Side-chain preferences of a minibinder against a putative Streptomyces restriction endonuclease

This site on a putative restriction endonuclease from Streptomyces poses a mixed chemical problem. A binder must cover nonpolar side chains on a helix and nearby strands while accommodating the charged groups and polar backbone beside them. All structures and outcomes here come from computer prediction, with nothing measured in an experiment.

Target sequence: MTALTHEAPEVTEVDETEEEPEAPPRADLDEALWQAWKTLELPEGFHAEIVEGSIEVSPTGRHCHGQIVNRLRDALVFFLAESEYAARNDMNVIHELTAYVPDLFVAPEDDAEHVTEDGLGLKASCVEMVVEVVSPGHRAIERDRIHKRRAYARAGVPVYVLIDDHDGHGTVTVLTSPSPGEAVYAAETRVPYGTEVAIPDGAAKGFVIGEAITGPRRNA

Starting binder, 64 residues in three helices: MDEDERHELKSFLVNAYVKAFLRRYGYGSDARQIARLVREAYERAASASDEALEELAEEFERRS

The two are predicted to dock like this:
Amino acid sequence: MTALTHEAPEVTEVDETEEEPEAPPRADLDEALWQAWKTLELPEGFHAEIVEGSIEVSPTGRHCHGQIVNRLRDALVFFLAESEYAARNDMNVIHELTAYVPDLFVAPEDDAEHVTEDGLGLKASCVEMVVEVVSPGHRAIERDRIHKRRAYARAGVPVYVLIDDHDGHGTVTVLTSPSPGEAVYAAETRVPYGTEVAIPDGAAKGFVIGEAITGPRRNA
Amino acid sequence: MDEDERHELKSFLVNAYVKAFLRRYGYGSDARQIARLVREAYERAASASDEALEELAEEFERRS
């Protein structure tokens, strides 16, 4: 029997009770992840989030992803100009011991009271809307479609928008009515690229996402 | 492989290594161990050739 492998080898014949009686509560892991995340230094062009019991590293500044984010941010700046809210990007959004870096979000323009005590980001409780644009490459899709959807609902973010080039021929999904305890959104509207959809609630109520932001419907 | 694809693949591999470690050992890990794990995983992925990156990703996908 040889094995070798980068797979962590099992320890043979270990006391089987060692795992069960002393399994730590999730809170201990959450605290260790939070402290690790606070001290983590990554090369330029990457950021880290805490998602579903792990630290996740993601690239920043991608080309086609950035075009949609930039168009959306520009449109939101006009839409929010007379309100007390602003569009934000490249900032941490923090809920308890978790940390996210949305592609774009809407929060109060005067955000000083909403910065966390350690200055590491804005409290999720002030965030009115989050937008995630799915990155090129299929491997990130589950994170954005499944894990972050649950995370934002758990944080009580009123509106979550997913702009997904890889769902069919490109879709915009708008999620509202979060149920934090169940980590779900109760309402969902999904349209193909090119079709207009309006934000139904919150600080950005009435803002329209359509072809000017996503481009036309993608062909098969 | 272009730059965006390479960055996504590196991120995927780092995240896979971190999740595997935390699933097995997170019970006893402290913050320094986790931060070191992330850094070392990234450095390993950053030094890999495109072929090595793809091979490792396929290996993780076969296991999952």

Each mutant is built on the current lead, initially the starting binder, and compared with it. Mutated positions always belong to the binder, and mutations carry forward only when a mutant becomes the lead.

R to K at position 63 alters a helix 3 residue with no stable target contact. Predicted affinity is essentially unchanged. Lysine keeps the positive charge and likewise finds no steady partner.

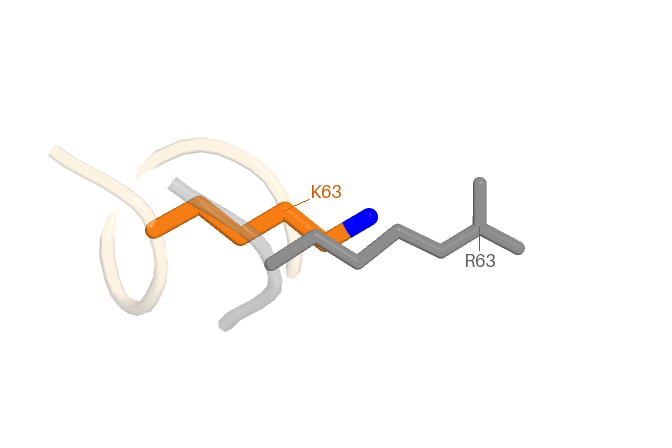
R to K at position 63, with the old binder overlaid on the new pose, the old side chain gray and the new orange; target residues, elsewhere blue, are too distant to draw. The close-ups each come from a single predicted structure, whose polar contacts are dashed; the discussion ignores those that don't recur across predictions.

V to Y at position 18 replaces a helix 1 residue that grazes target S54 and I55. This mutant is predicted to bind more weakly. It cannot be placed reliably on the target, perhaps because the ring needs more room than the strand allows.

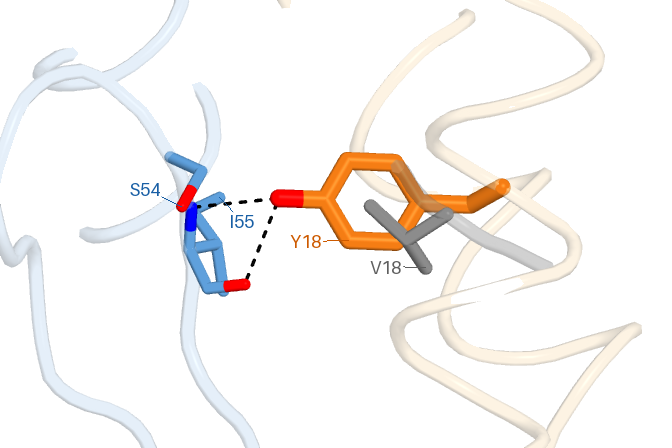
V to Y at position 18, with target S54 and I55.

I to F at position 34 changes a helix 2 residue resting against target A32, L33 and A36. The mutation is expected to reduce affinity sharply. No dependable binding geometry emerges, and the rigid ring may fit poorly against the target helix.

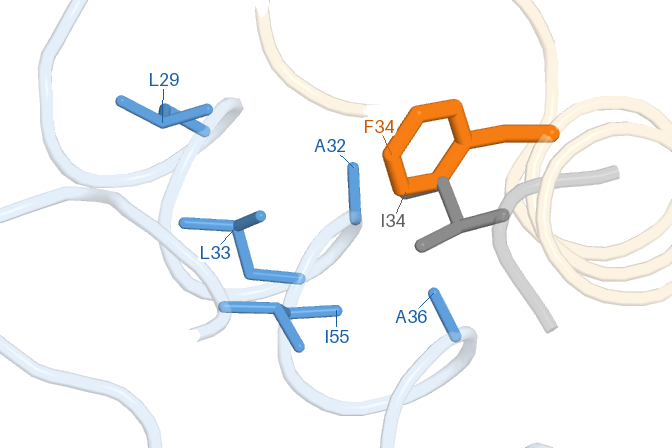
I to F at position 34, with target L29, A32, L33, A36 and I55.

D to T at position 4 removes a helix 1 charge lying against target R62. Predicted binding stays about the same. The binder shifts and threonine only brushes that arginine, suggesting that the original contact contributes little.

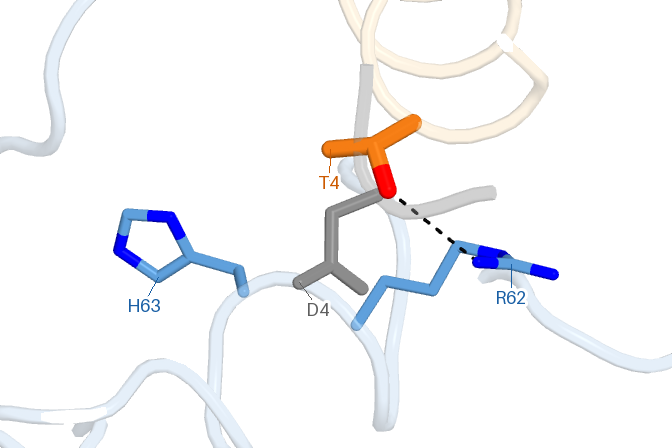
D to T at position 4, with target R62 and H63.

A to P at position 31 falls where helix 2 meets target A32, Q35 and A36. Weaker binding is predicted. The pose is uncertain, but proline lacks a backbone amide hydrogen and may distort the helix at this contact.

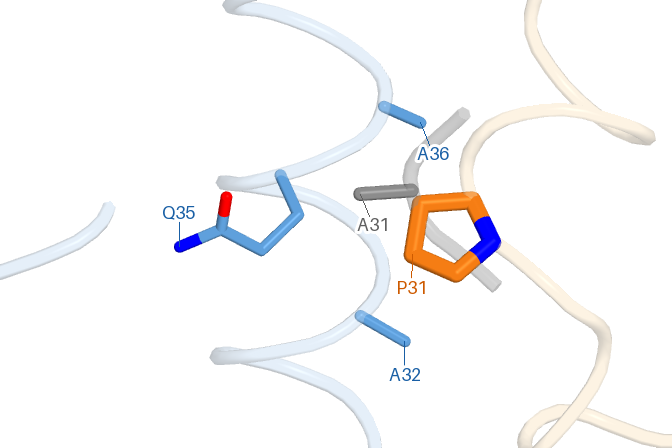
A to P at position 31, with target A32, Q35 and A36.

A to D at position 35 replaces a helix 2 alanine in marginal contact with target A36, T39 and L40. This is expected to reduce affinity. The complex is poorly defined, possibly because a carboxylate would have to shed water beside a largely nonpolar patch.

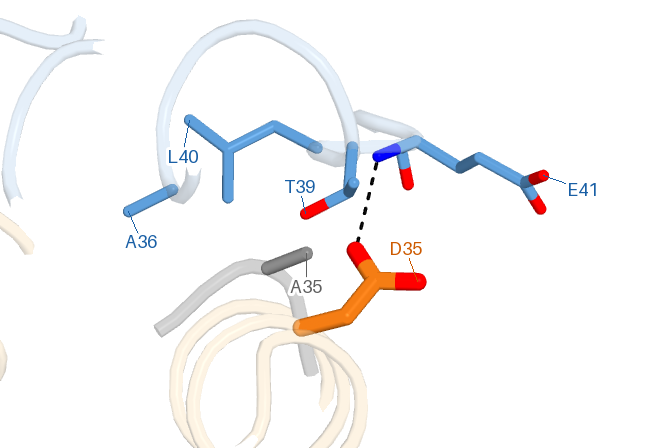
A to D at position 35, with target A36, T39, L40 and E41.

R to F at position 24 changes a helix 1 residue without a steady target partner. The mutant is predicted to bind about as well as the current lead. Phenylalanine also finds no partner, and new contacts elsewhere, binder F12 with target A140 and binder K19 with target S54, bring no evident benefit.

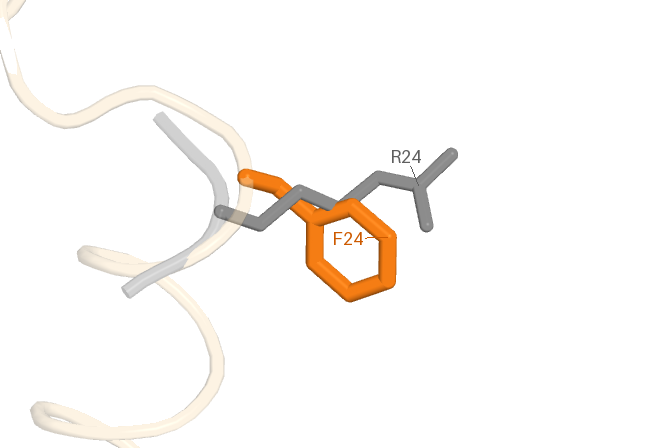
R to F at position 24, with the old binder overlaid on the new pose and no target residue in range.

N to S at position 15 shortens a helix 1 residue that lies against target E56 and hydrogen-bonds to the backbone of target V57. The mutant is predicted to bind more tightly and becomes the current lead. Serine keeps both interactions and adds a hydrogen bond to target E56, while binder S11 gains contact with target V57 and S58. The smaller polar group probably lets the helix settle closer to the strand.

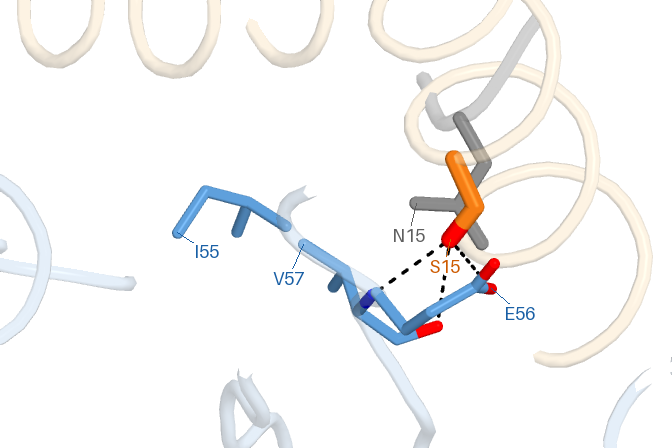
N to S at position 15, with target I55, E56 and V57.

E to Q at position 8 is paired with S to V at position 15, both in helix 1. The glutamate forms a salt bridge with target R62 and touches target H138, while the serine bonds to target E56 and V57. Much weaker binding is predicted. No reliable pose results. Losing the charge, the hydroxyl or both could be responsible.

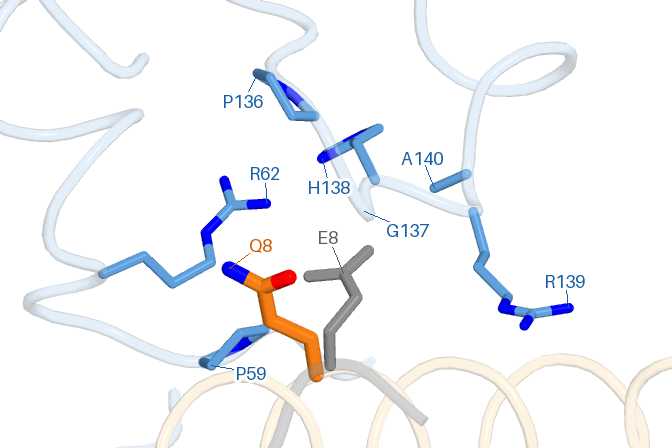
E to Q at position 8, overlaid on the earlier pose, with target residues including P59, R62, H138 and R139.

Y to V at position 17 accompanies V to E at position 18 in helix 1. The tyrosine has no stable target contact, and the original valine skims target S54 and I55. Together they are expected to reduce affinity greatly. The placement is uncertain. A charge beside target I55 may be costly, though losing the tyrosine could also disturb the binder's fold.

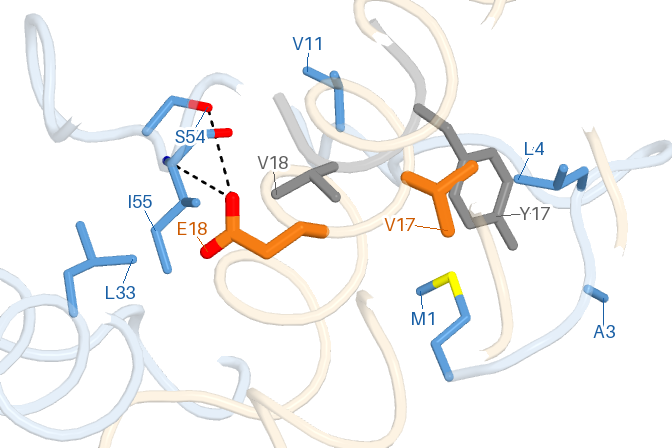
Y to V at position 17 and V to E at position 18, with target residues including L33, S54 and I55.

A to V at position 35 enlarges the alanine that grazes target A36, T39 and L40. The mutation is expected to enhance affinity, and it joins S15 in the current lead. Valine sits firmly against target A36. Unlike aspartate, it adds nonpolar bulk, which plausibly fills a small gap between the helices.

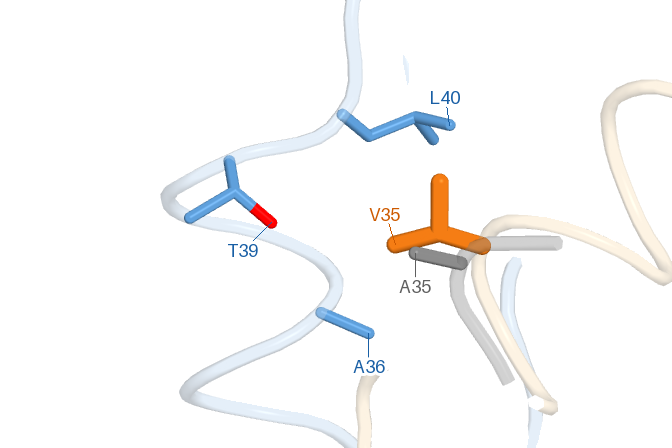
A to V at position 35, with target A36, T39 and L40.

I to L at position 34 moves the branch point of the side chain facing target A32, L33 and A36. This mutant is predicted to bind far more weakly. Its pose is unreliable. Taken with the phenylalanine result, this suggests that the position needs isoleucine's shape as well as its hydrophobicity.

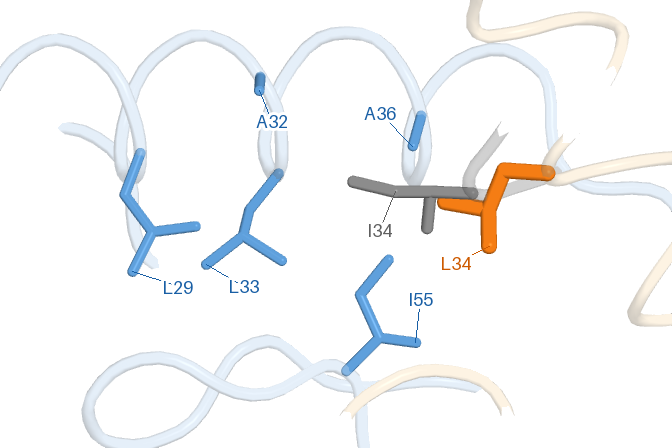
I to L at position 34, with target L29, A32, L33, A36 and I55.

A to P at position 31 is combined with V to I at position 38 in helix 2. The alanine touches target A32, Q35 and A36, and the valine target L40 and I55. Predicted affinity falls steeply. Both new residues keep these partners, but binder S15 loses its hydrogen bond to target E56, and binder I34 its contact with target L33. Proline, already unfavorable alone, probably contributes, while the share of the position 38 mutation is unknown.

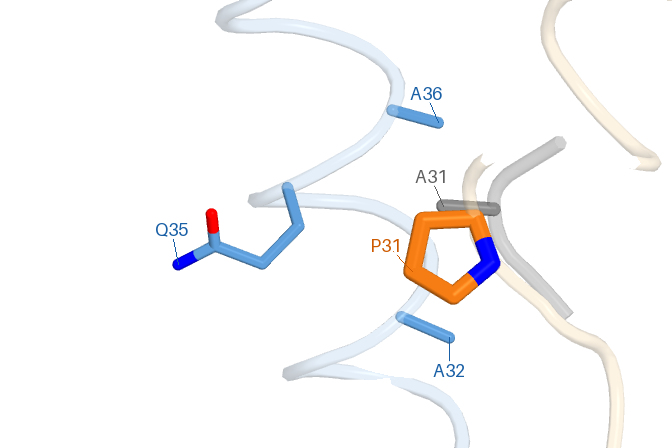
A to P at position 31 in the double mutant, with target A32, Q35 and A36.

H to M at position 7 changes a helix 1 residue lying on target F46 and P59. Little change in affinity is expected. Methionine keeps both contacts and reaches target G45, and binder S11 meets target F46. Either side chain seems able to cover this patch.

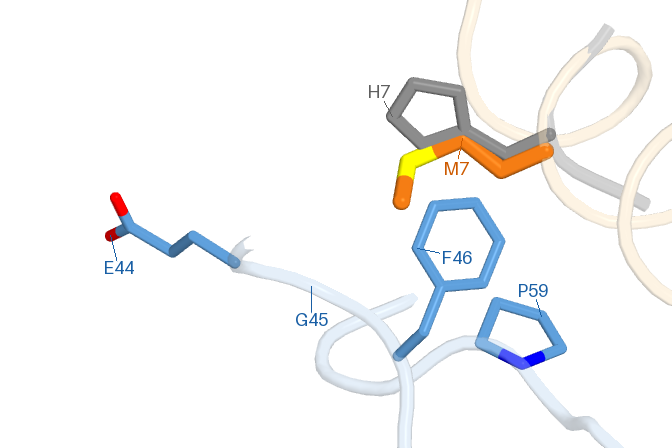
H to M at position 7, with target E44, G45, F46 and P59.

R to E at position 32 reverses a helix 2 charge that has no stable target contact. Predicted binding holds level. Glutamate also stays unengaged, which probably explains the tolerance.

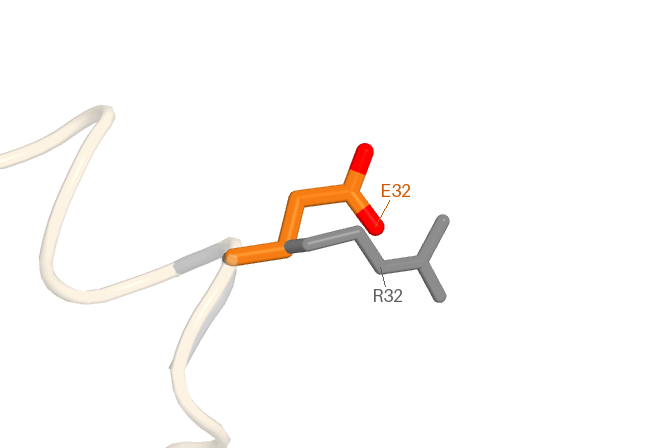
R to E at position 32, with no target residue near enough to draw.

G to A at position 26, in helix 1, comes with A to Y at position 57, in helix 3. The old residues lightly touch target L29 and R139, respectively. The mutant is predicted to bind comparably to the current lead. In a shifted pose, both contacts firm up and the tyrosine hydrogen-bonds to the backbone of target R139. Binder E5 and E54 gain salt bridges to that arginine and binder S11 meets target F46, but binder S15 loses its bond to target E56. The gains and the loss may cancel.

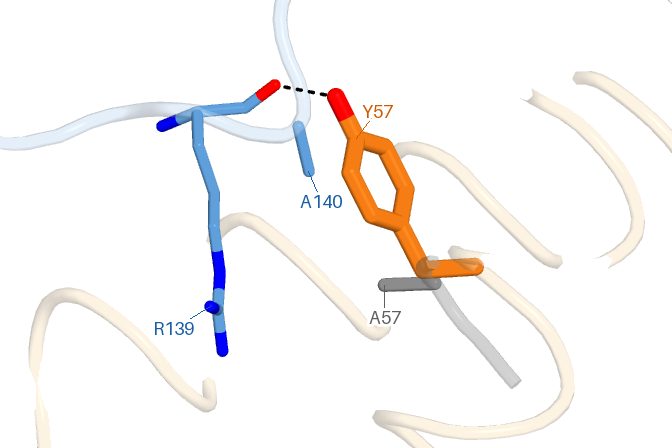
A to Y at position 57, with target R139 and A140.

Y to R at position 27 replaces a helix 1 residue that brushes target A23 and P24. No appreciable change in affinity is predicted. Arginine contacts both more fully, so packing here appears to matter little.

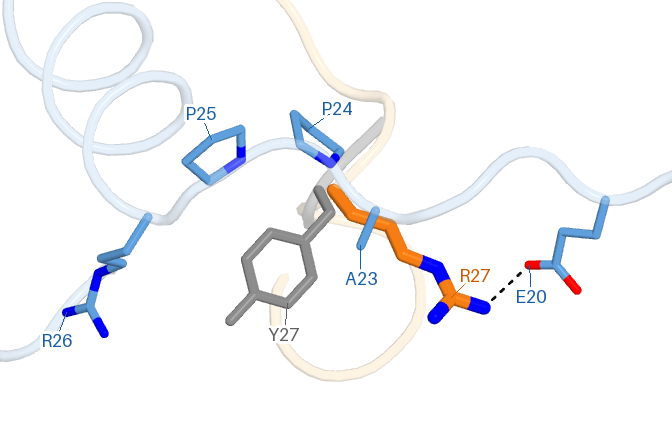
Y to R at position 27, with target E20, A23, P24, P25 and R26.

K to R at position 19 is paired with Y to G at position 27, both in helix 1. The lysine grazes target S54, E56 and H147, and the tyrosine target A23 and P24. This mutant is predicted to bind more tightly and becomes the current lead. Arginine hydrogen-bonds to the backbone of target V51 and E52, forms a salt bridge with target E56, and lies against target S54 and H147. Glycine makes no steady contact. The arginine's branched set of hydrogen-bond donors offers a plausible explanation, but neither mutation is tested alone, so the gain belongs to the pair.

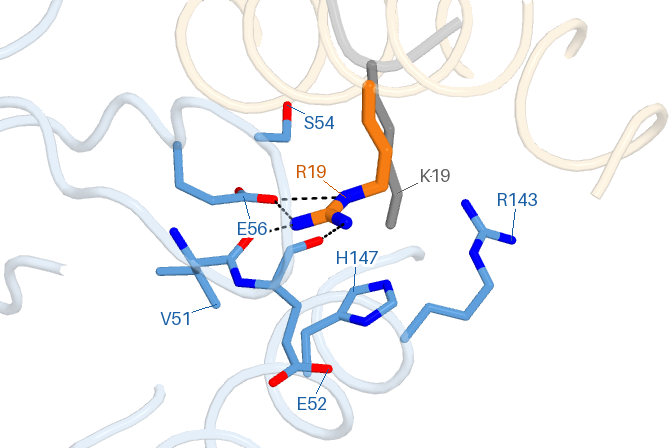
K to R at position 19, with target V51, E52, S54, E56, R143 and H147.

The best design overall carries N to S at position 15, K to R at position 19, Y to G at position 27 and A to V at position 35. It is predicted to bind far more tightly than the starting binder, with a confidently modelled interface.

Final sequence: MDEDERHELKSFLVSAYVRAFLRRYGGGSDARQIVRLVREAYERAASASDEALEELAEEFERRS

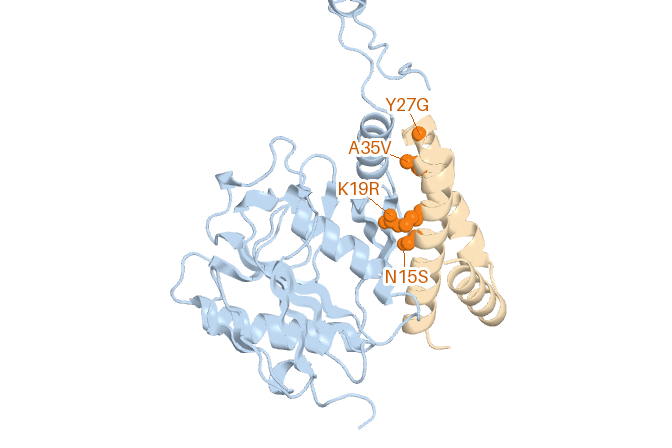
The final complex, with the target pale blue, the binder pale orange and side chains that differ from the start as orange spheres.

The predictions favor a binder that offers polar groups to the target strand and closely fitted nonpolar groups to the target helix. On binder helix 1, this means a small hydroxyl at position 15 for target E56 and V57, and arginine at position 19, supported only together with glycine at 27. Binder E8 and E61 supply negative charges opposite target R62 and R139, although neither is tested alone. On helix 2, the favored set is A31, I34, V35 and V38, with binder Y42 covering target P43 and F46.

The predictions argue against proline at binder position 31, leucine or phenylalanine at 34, aspartate at 35 and tyrosine at 18. They also disfavor glutamine at 8 with valine at 15, and valine at 17 with glutamate at 18. The changes tried at positions 4, 7, 24, 32 and 63 make little difference, and added contacts alone do not ensure tighter predicted binding.